Nanobody design against an NlpC/P60 domain-containing protein

The target is an NlpC/P60 domain-containing protein from Bacillaceae: MGGSTPAAFGGSGYLNYVFNNVGISIPRTISSIWNATKPVSTPQVGDIVFFNTSSGPSHAGIYLGNNQFIHSGSSTGVTISDMNVSSWTTRYIGARTAL

The starting nanobody, numbered sequentially rather than by an antibody scheme: EVQLVESGGGLVQAGGSLGLSCSASGLTFSESTFGWYRQAPGKQREFVARILDSGTTTYADTVKGRFTISRDNAKNTVYLQMNSLKPEDTAVYYCSSLDSFGKEYWGQGTLVTVSS

Co-folded model of the target and the binder:
Amino acid sequence: MGGSTPAAFGGSGYLNYVFNNVGISIPRTISSIWNATKPVSTPQVGDIVFFNTSSGPSHAGIYLGNNQFIHSGSSTGVTISDMNVSSWTTRYIGARTAL
Amino acid sequence: EVQLVESGGGLVQAGGSLGLSCSASGLTFSESTFGWYRQAPGKQREFVARILDSGTTTYADTVKGRFTISRDNAKNTVYLQMNSLKPEDTAVYYCSSLDSFGKEYWGQGTLVTVSS
């Protein structure tokens, strides 16, 4: 699945697309986005939620409220997932703000 | 240099309890996230519990209600209290940390054997 549309983005590419559209520049990798953002204890709409899917901060999405986040999955493309699903809950390592 | 040193492993009978400790040095403890993972012989390492710098805890479904992760920032120590132990809990238990820069560190592990 390739292309220039939002549905074809890889991991951090979707985050870059979204933040670029609102005039905010962020780094290119999940780990560098983690380092460039500030931690928050409770995610708010628009915060970045991070997951440890391989080693350290390795996946992320944008919090939408109600324990939902939008992200680019490798097999699903851009999708909304629920942080209460155990595969995400057990990998969750925190939320951070780019603002 | 970051060091994570686990202790408290040993042999315990099924139904018993065991407390593990992880002493951390070389990092800013209060800003770090800590976790426990385990690996049984011939199996992949699996997540057990995590405690964020905020104090928020998360547990694998297989240990919920039986295991409790906690931290003592004054002692730079993370704990795993394991109750109602089962033979299936037999594994090497590893302490892990994620520092404020997202760097991951691992201890050498401590063996827990639960006999039937």

All structures and binding outcomes here are predictions, with no affinity measurements behind them.

The first candidate is R50D+F101G. In the starting binder, Arg50 in CDR2 hydrogen-bonds to the backbone of the target's Thr90 and Tyr92 and lies against its Ile93, while Phe101 in CDR3 bonds through its own backbone to target Asn35. Bearing these substitutions, the binder is predicted to bind far less strongly. It cannot be placed reliably on the target, so its new contacts are unknown. Aspartate probably cannot replace arginine's long reach and hydrogen-bond donors, and glycine may loosen CDR3, but either edit could be responsible. The starting design remains the running best.

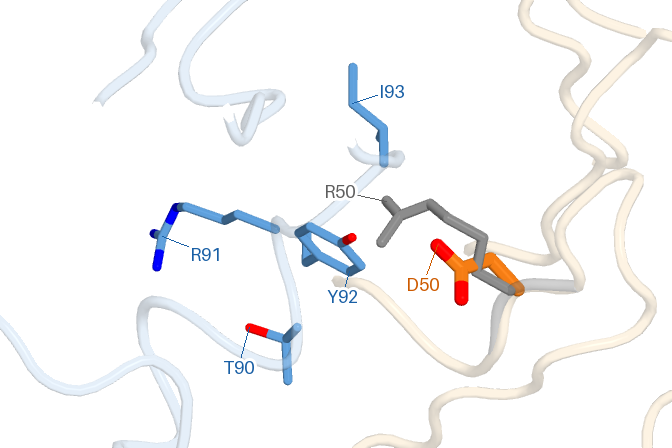
R50D, overlaid on the earlier design's pose, with the old side chain gray, the new one orange and target residues Thr90, Arg91, Tyr92 and Ile93 blue. Here and below, any dashes link polar atoms that lie close in one sampled model; the description keeps to bonds found in a majority of the models.

T58I changes a CDR2 threonine that rests against the target's Thr89. Introducing T58I into the binder greatly raises its predicted affinity. Ile58 keeps that contact and also reaches target Tyr92. Elsewhere, binder Ser54 meets target Ser41, and binder Glu104 loses a hydrogen bond to the backbone of target Gly56. Isoleucine is branched like threonine but larger and nonpolar, so it probably covers the neighboring aromatic surface better. This candidate becomes the running best.

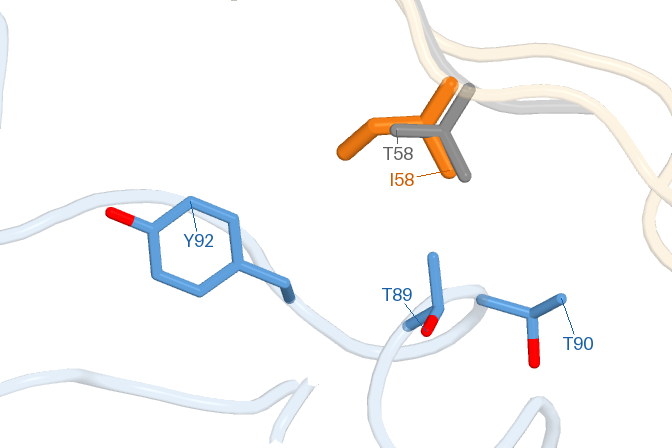
T58I beside target residues Thr89, Thr90 and Tyr92.

L98R replaces a CDR3 leucine nestled among the target's Trp34, Gly56, Pro57 and Ile93. The prediction for L98R: a far worse binder. No dependable bound arrangement emerges. The likely reason is that this largely nonpolar patch offers a long, charged side chain little compensation for leaving water. The edit is dropped.

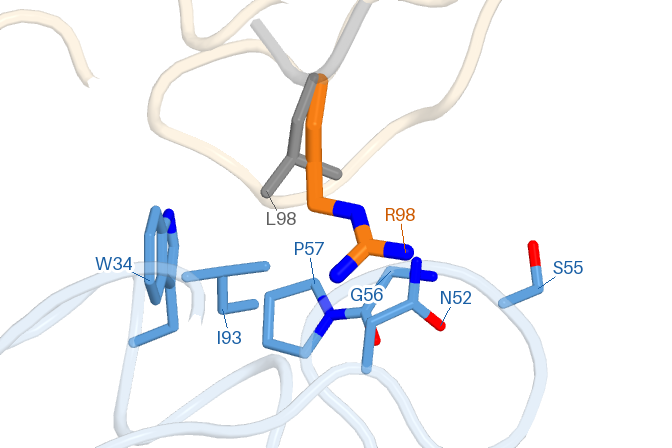
L98R, overlaid on the earlier design's pose, with target residues Trp34, Gly56, Pro57 and Ile93.

D53Y+L98I changes the same leucine together with Asp53 in CDR2, which only grazes target Pro39. The variant shows improved binding in the prediction. Tyr53 lies against the target's Trp34, Pro39 and Gly94 and hydrogen-bonds to the backbone of its Ala95, while Ile98 keeps the leucine's partners. Binder Thr33 in CDR1 gains a bond to the backbone of target Ile93, the backbone of binder Asp99 bonds to target Trp34, and binder Glu104 settles against target Ser55. Binder Phe101 loses its backbone bond to target Asn35. A ring filling unused surface is a plausible explanation, although this candidate does not separate the edits. Both are carried forward.

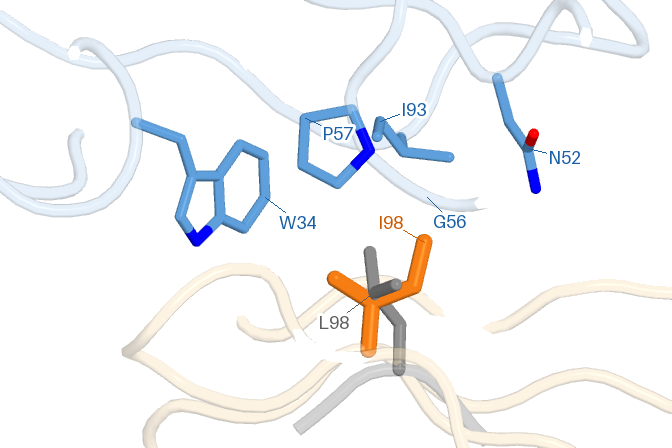
L98I among target residues Trp34, Asn52, Gly56, Pro57 and Ile93.

R50D+E104L replaces the arginine that bonds to the backbone of target Thr90 and Tyr92, along with a CDR3 glutamate that hydrogen-bonds to the target's Asn52 and Ser55 and touches its Gly56. With these substitutions, the binder is expected to bind far less strongly. Its position on the target is too uncertain to assign contacts. Leucine cannot make the glutamate's side-chain bonds, but the recurrence of R50D in a large loss casts suspicion on removing the arginine. Neither edit is kept.

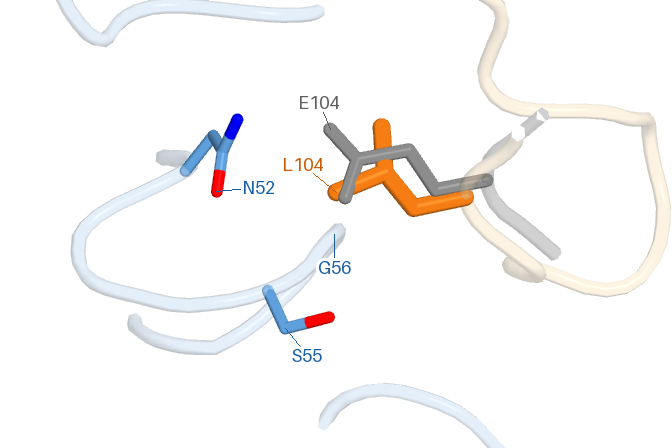
E104L beside target residues Asn52, Ser55 and Gly56.

E104N changes only that glutamate, at its contact with the target's Asn52, Ser55 and Gly56. Introducing E104N keeps the predicted affinity about the same. Asn104 retains the hydrogen bond to target Ser55 and the contact with Gly56 but lacks the bond to Asn52, and binder Thr33 gains packing against target Ile93. This suggests that neither the negative charge nor the missing bond is essential. The running best keeps Glu104.

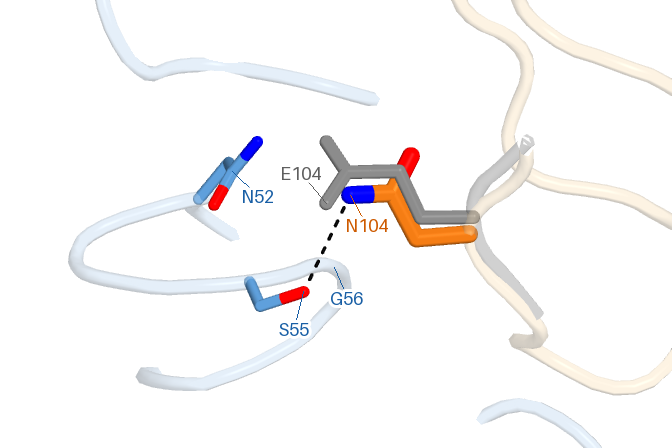
E104N beside target residues Asn52, Ser55 and Gly56.

S54K+Y59V edits two CDR2 residues: Ser54 sits against target Ser41, and Tyr59 just brushes target Thr90. The computed result: a worse binder. Lys54 still meets target Ser41, Val59 has no lasting contact, and binder Phe101 stops resting on target Asn35. These small changes do not clearly explain the loss or show which edit causes it. Both are dropped.

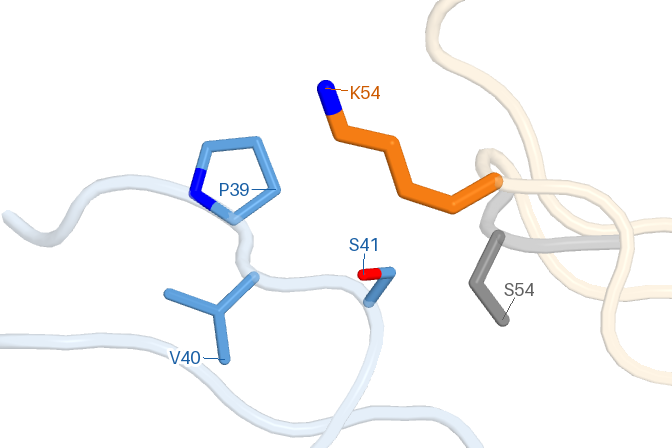
S54K near target residues Pro39, Val40 and Ser41.

S54T adds a methyl group to the same serine facing target Ser41. The S54T variant shows reduced predicted binding. Thr54 keeps the local contact, but binder Thr33 loses its bond to the backbone of target Ile93, and target Trp34 loses both its packing with binder Ile98 and its bond to the backbone of binder Asp99. A branched side chain here may shift how the whole binder sits. A preference for a small residue would also fit the lysine candidate. Ser54 stays.

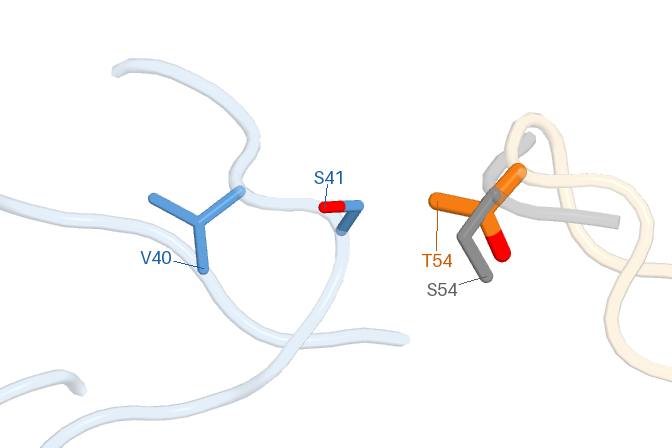
S54T near target residues Val40 and Ser41.

L52I+F101T changes Leu52 in CDR2, which lies on the target's Tyr92 and Ile93, and Phe101 in CDR3, which leans on its Asn35. Bearing these substitutions, the binder is predicted to bind more strongly. Ile52 and Thr101 keep the same partners, and binder Thr33 adds packing against target Ile93. Isoleucine may fit the nonpolar surface more closely, or a small polar threonine may suit the asparagine better than a phenyl ring does, but the contacts do not decide between these. Both edits join the running best.

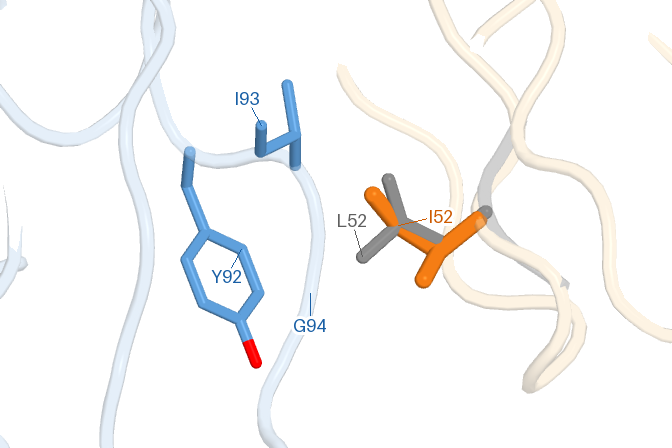
L52I beside target residues Tyr92, Ile93 and Gly94.

Y53S replaces the tyrosine that spans the target's Trp34, Pro39 and Gly94 and bonds to the backbone of its Ala95. Introducing Y53S sharply lowers the modelled affinity. Ser53 makes no persistent contact, and binder Thr33 loses its packing against target Ile93. Serine retains a hydroxyl, but without the ring it apparently can neither cover this surface nor reach the backbone. Tyr53 stays.

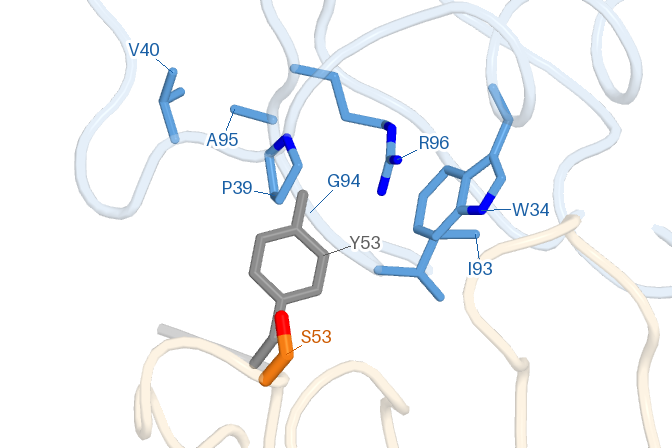
Y53S with target residues including Trp34, Pro39, Gly94 and Ala95.

R50N+Y53H edits that tyrosine together with Arg50, which bonds to the backbone of target Thr90 and Tyr92 and lies along target Ile93. The prediction for the pair: a much worse binder. Asn50 keeps only the bond to target Tyr92, and His53 touches only target Pro39. Both replacements can donate hydrogen bonds, but they seem too short to span the original partners. Their shares in the loss cannot be separated, and neither is kept.

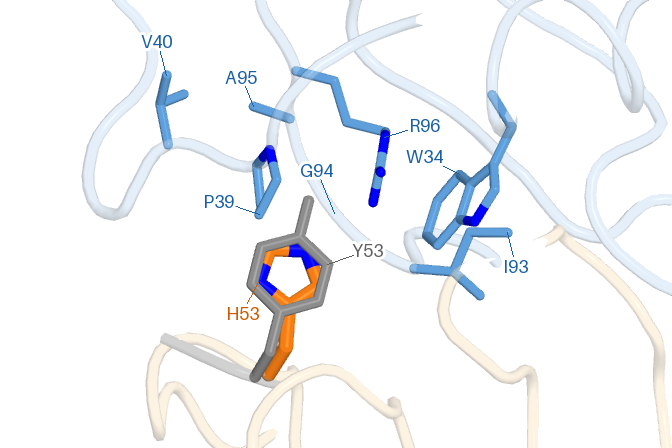
Y53H with target residues including Trp34, Pro39, Gly94 and Ala95.

Y59R changes the CDR2 tyrosine that makes only glancing contact with target Thr90. The Y59R variant shows essentially unchanged binding in the prediction. Arg59 finds no stable partner on the target, so this position probably lies at the margin of the interface, where a charge is tolerated but adds nothing. The running best keeps Tyr59.

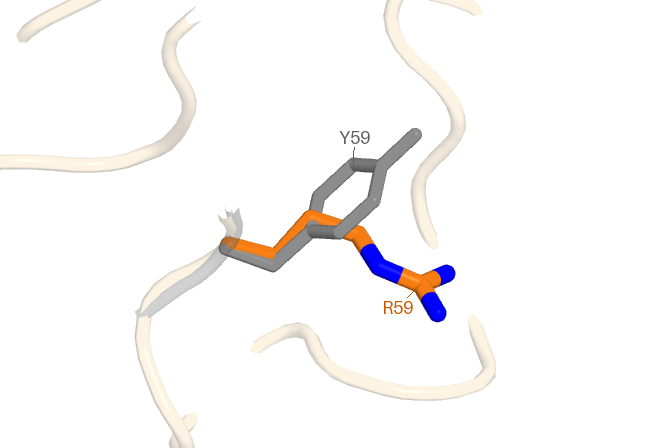
Y59R, with no target residue close enough to be drawn.

Y53V+T101V replaces Tyr53, on the target's patch of Trp34, Pro39, Gly94 and Ala95, and Thr101, against its Asn35. Bearing both valines, the binder is computed to bind far less strongly. Val101 preserves its contact, whereas Val53 has no consistent partner and binder Thr33 loses its packing against target Ile93. Given the serine result, position 53 is the likelier cause: a short side chain seems inadequate even when nonpolar. Both edits are dropped.

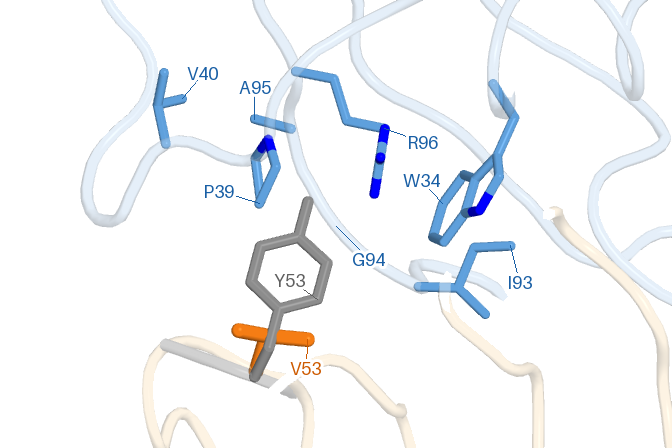
Y53V with target residues including Trp34, Pro39, Gly94 and Ala95.

Y53D returns the tyrosine on that same patch to the starting aspartate. Introducing Y53D greatly lowers the predicted affinity. Asp53 only skims the target's Pro39 and Arg96. Binder Thr33 loses both its bond and its packing with target Ile93, and binder Glu104 no longer rests against target Gly56. Because binder Ile98 is still present, this reversal suggests that the tyrosine contributes much of the earlier paired gain, perhaps partly by steadying neighboring contacts. Tyr53 is retained.

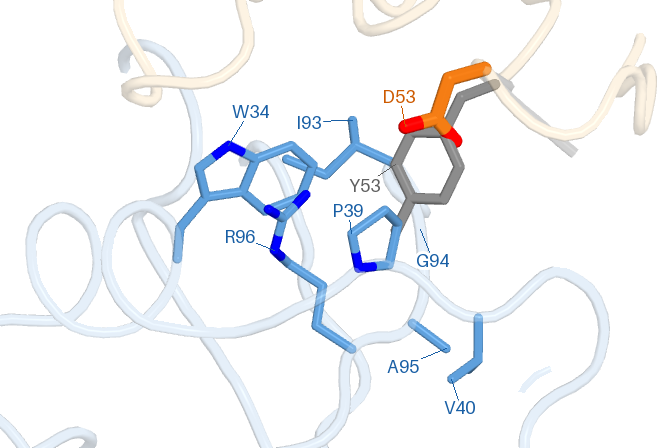
Y53D with target residues including Trp34, Pro39, Ala95 and Arg96.

I52T+D99Q changes Ile52, which contacts the target's Tyr92 and Ile93, and Asp99 in CDR3, whose backbone bonds to target Trp34. The modelled outcome: a worse binder. Thr52 keeps target Ile93 but loses Tyr92, while Gln99 preserves the backbone bond. Reduced nonpolar coverage at position 52 is the more visible explanation, though an effect of the glutamine cannot be excluded. Neither edit is carried forward.

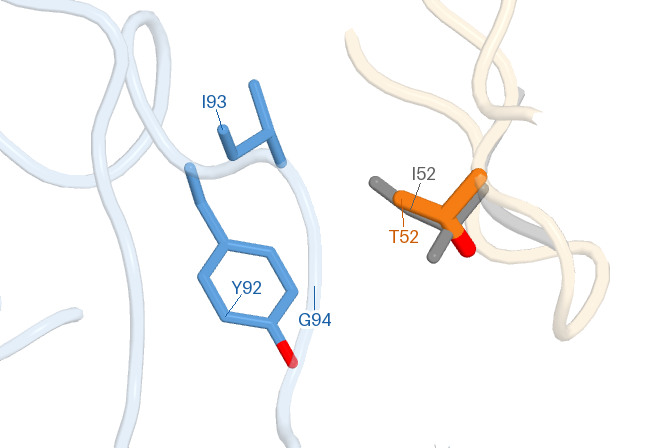
I52T beside target residues Tyr92, Ile93 and Gly94.

E104Q neutralizes the glutamate, which in the running best bonds to the target's Asn52, Ser55 and Gly56 backbone and lies against the latter two residues. The E104Q variant shows about the same predicted binding. Gln104 keeps the bonds to target Ser55 and Gly56 and the packing against Gly56, but not the bond to Asn52. As with asparagine, a neutral polar side chain appears sufficient. Glu104 stays.

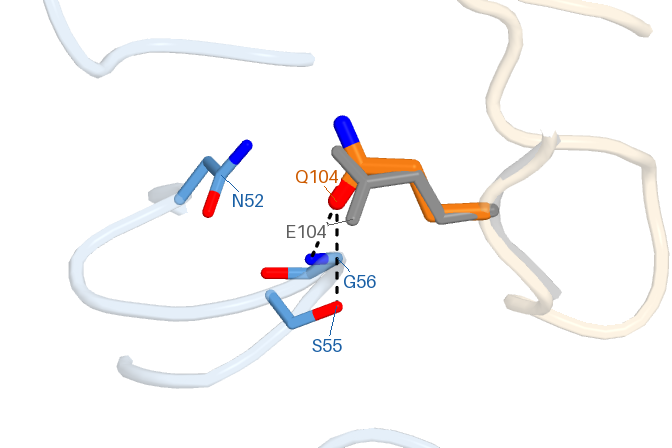
E104Q beside target residues Asn52, Ser55 and Gly56.

The best design overall carries L52I+D53Y+T58I+L98I+F101T. It is predicted to bind far better than the start, with a confidently modelled interface.

Its sequence: EVQLVESGGGLVQAGGSLGLSCSASGLTFSESTFGWYRQAPGKQREFVARIIYSGTTIYADTVKGRFTISRDNAKNTVYLQMNSLKPEDTAVYYCSSIDSTGKEYWGQGTLVTVSS

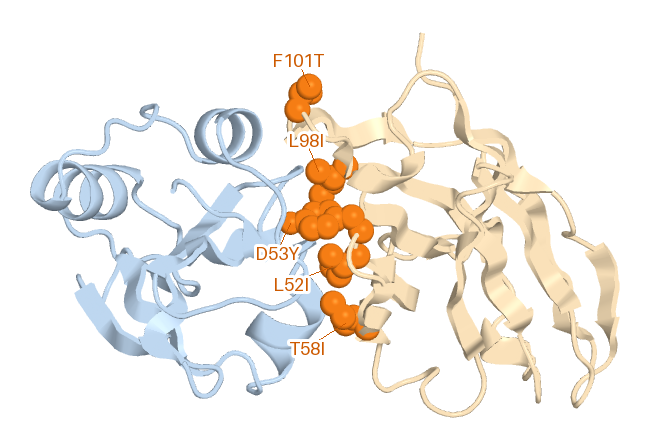
The whole final complex, with the target pale blue, the binder pale orange and the side chains that differ from the start as orange spheres.

The predictions favor a binder that covers the target's nonpolar surface around Trp34, Pro39, Tyr92 and Ile93 while hydrogen-bonding to the nearby backbone. The firmest preferences, each isolated by a single edit, are tyrosine at binder position 53, isoleucine over threonine at 58, and serine over threonine at 54. Position 98 suits leucine or isoleucine. Arginine at 50 and isoleucine at 52 also appear favored, although that evidence comes only from paired edits.

Around this core, the binder's Thr33 and framework Phe47 contact target Ile93 and Thr90 respectively, with alternatives untested, and the backbones of binder Asp99 and Ser100 bond to target Trp34. The binder has more freedom at 104, where glutamate, glutamine and asparagine perform alike, and at 59, which accepts arginine. Position 101 needs no aromatic ring. The predictions argue against short side chains at 53, arginine at 98 and added bulk at 54 and, less certainly, against shortening Arg50 or making position 52 polar.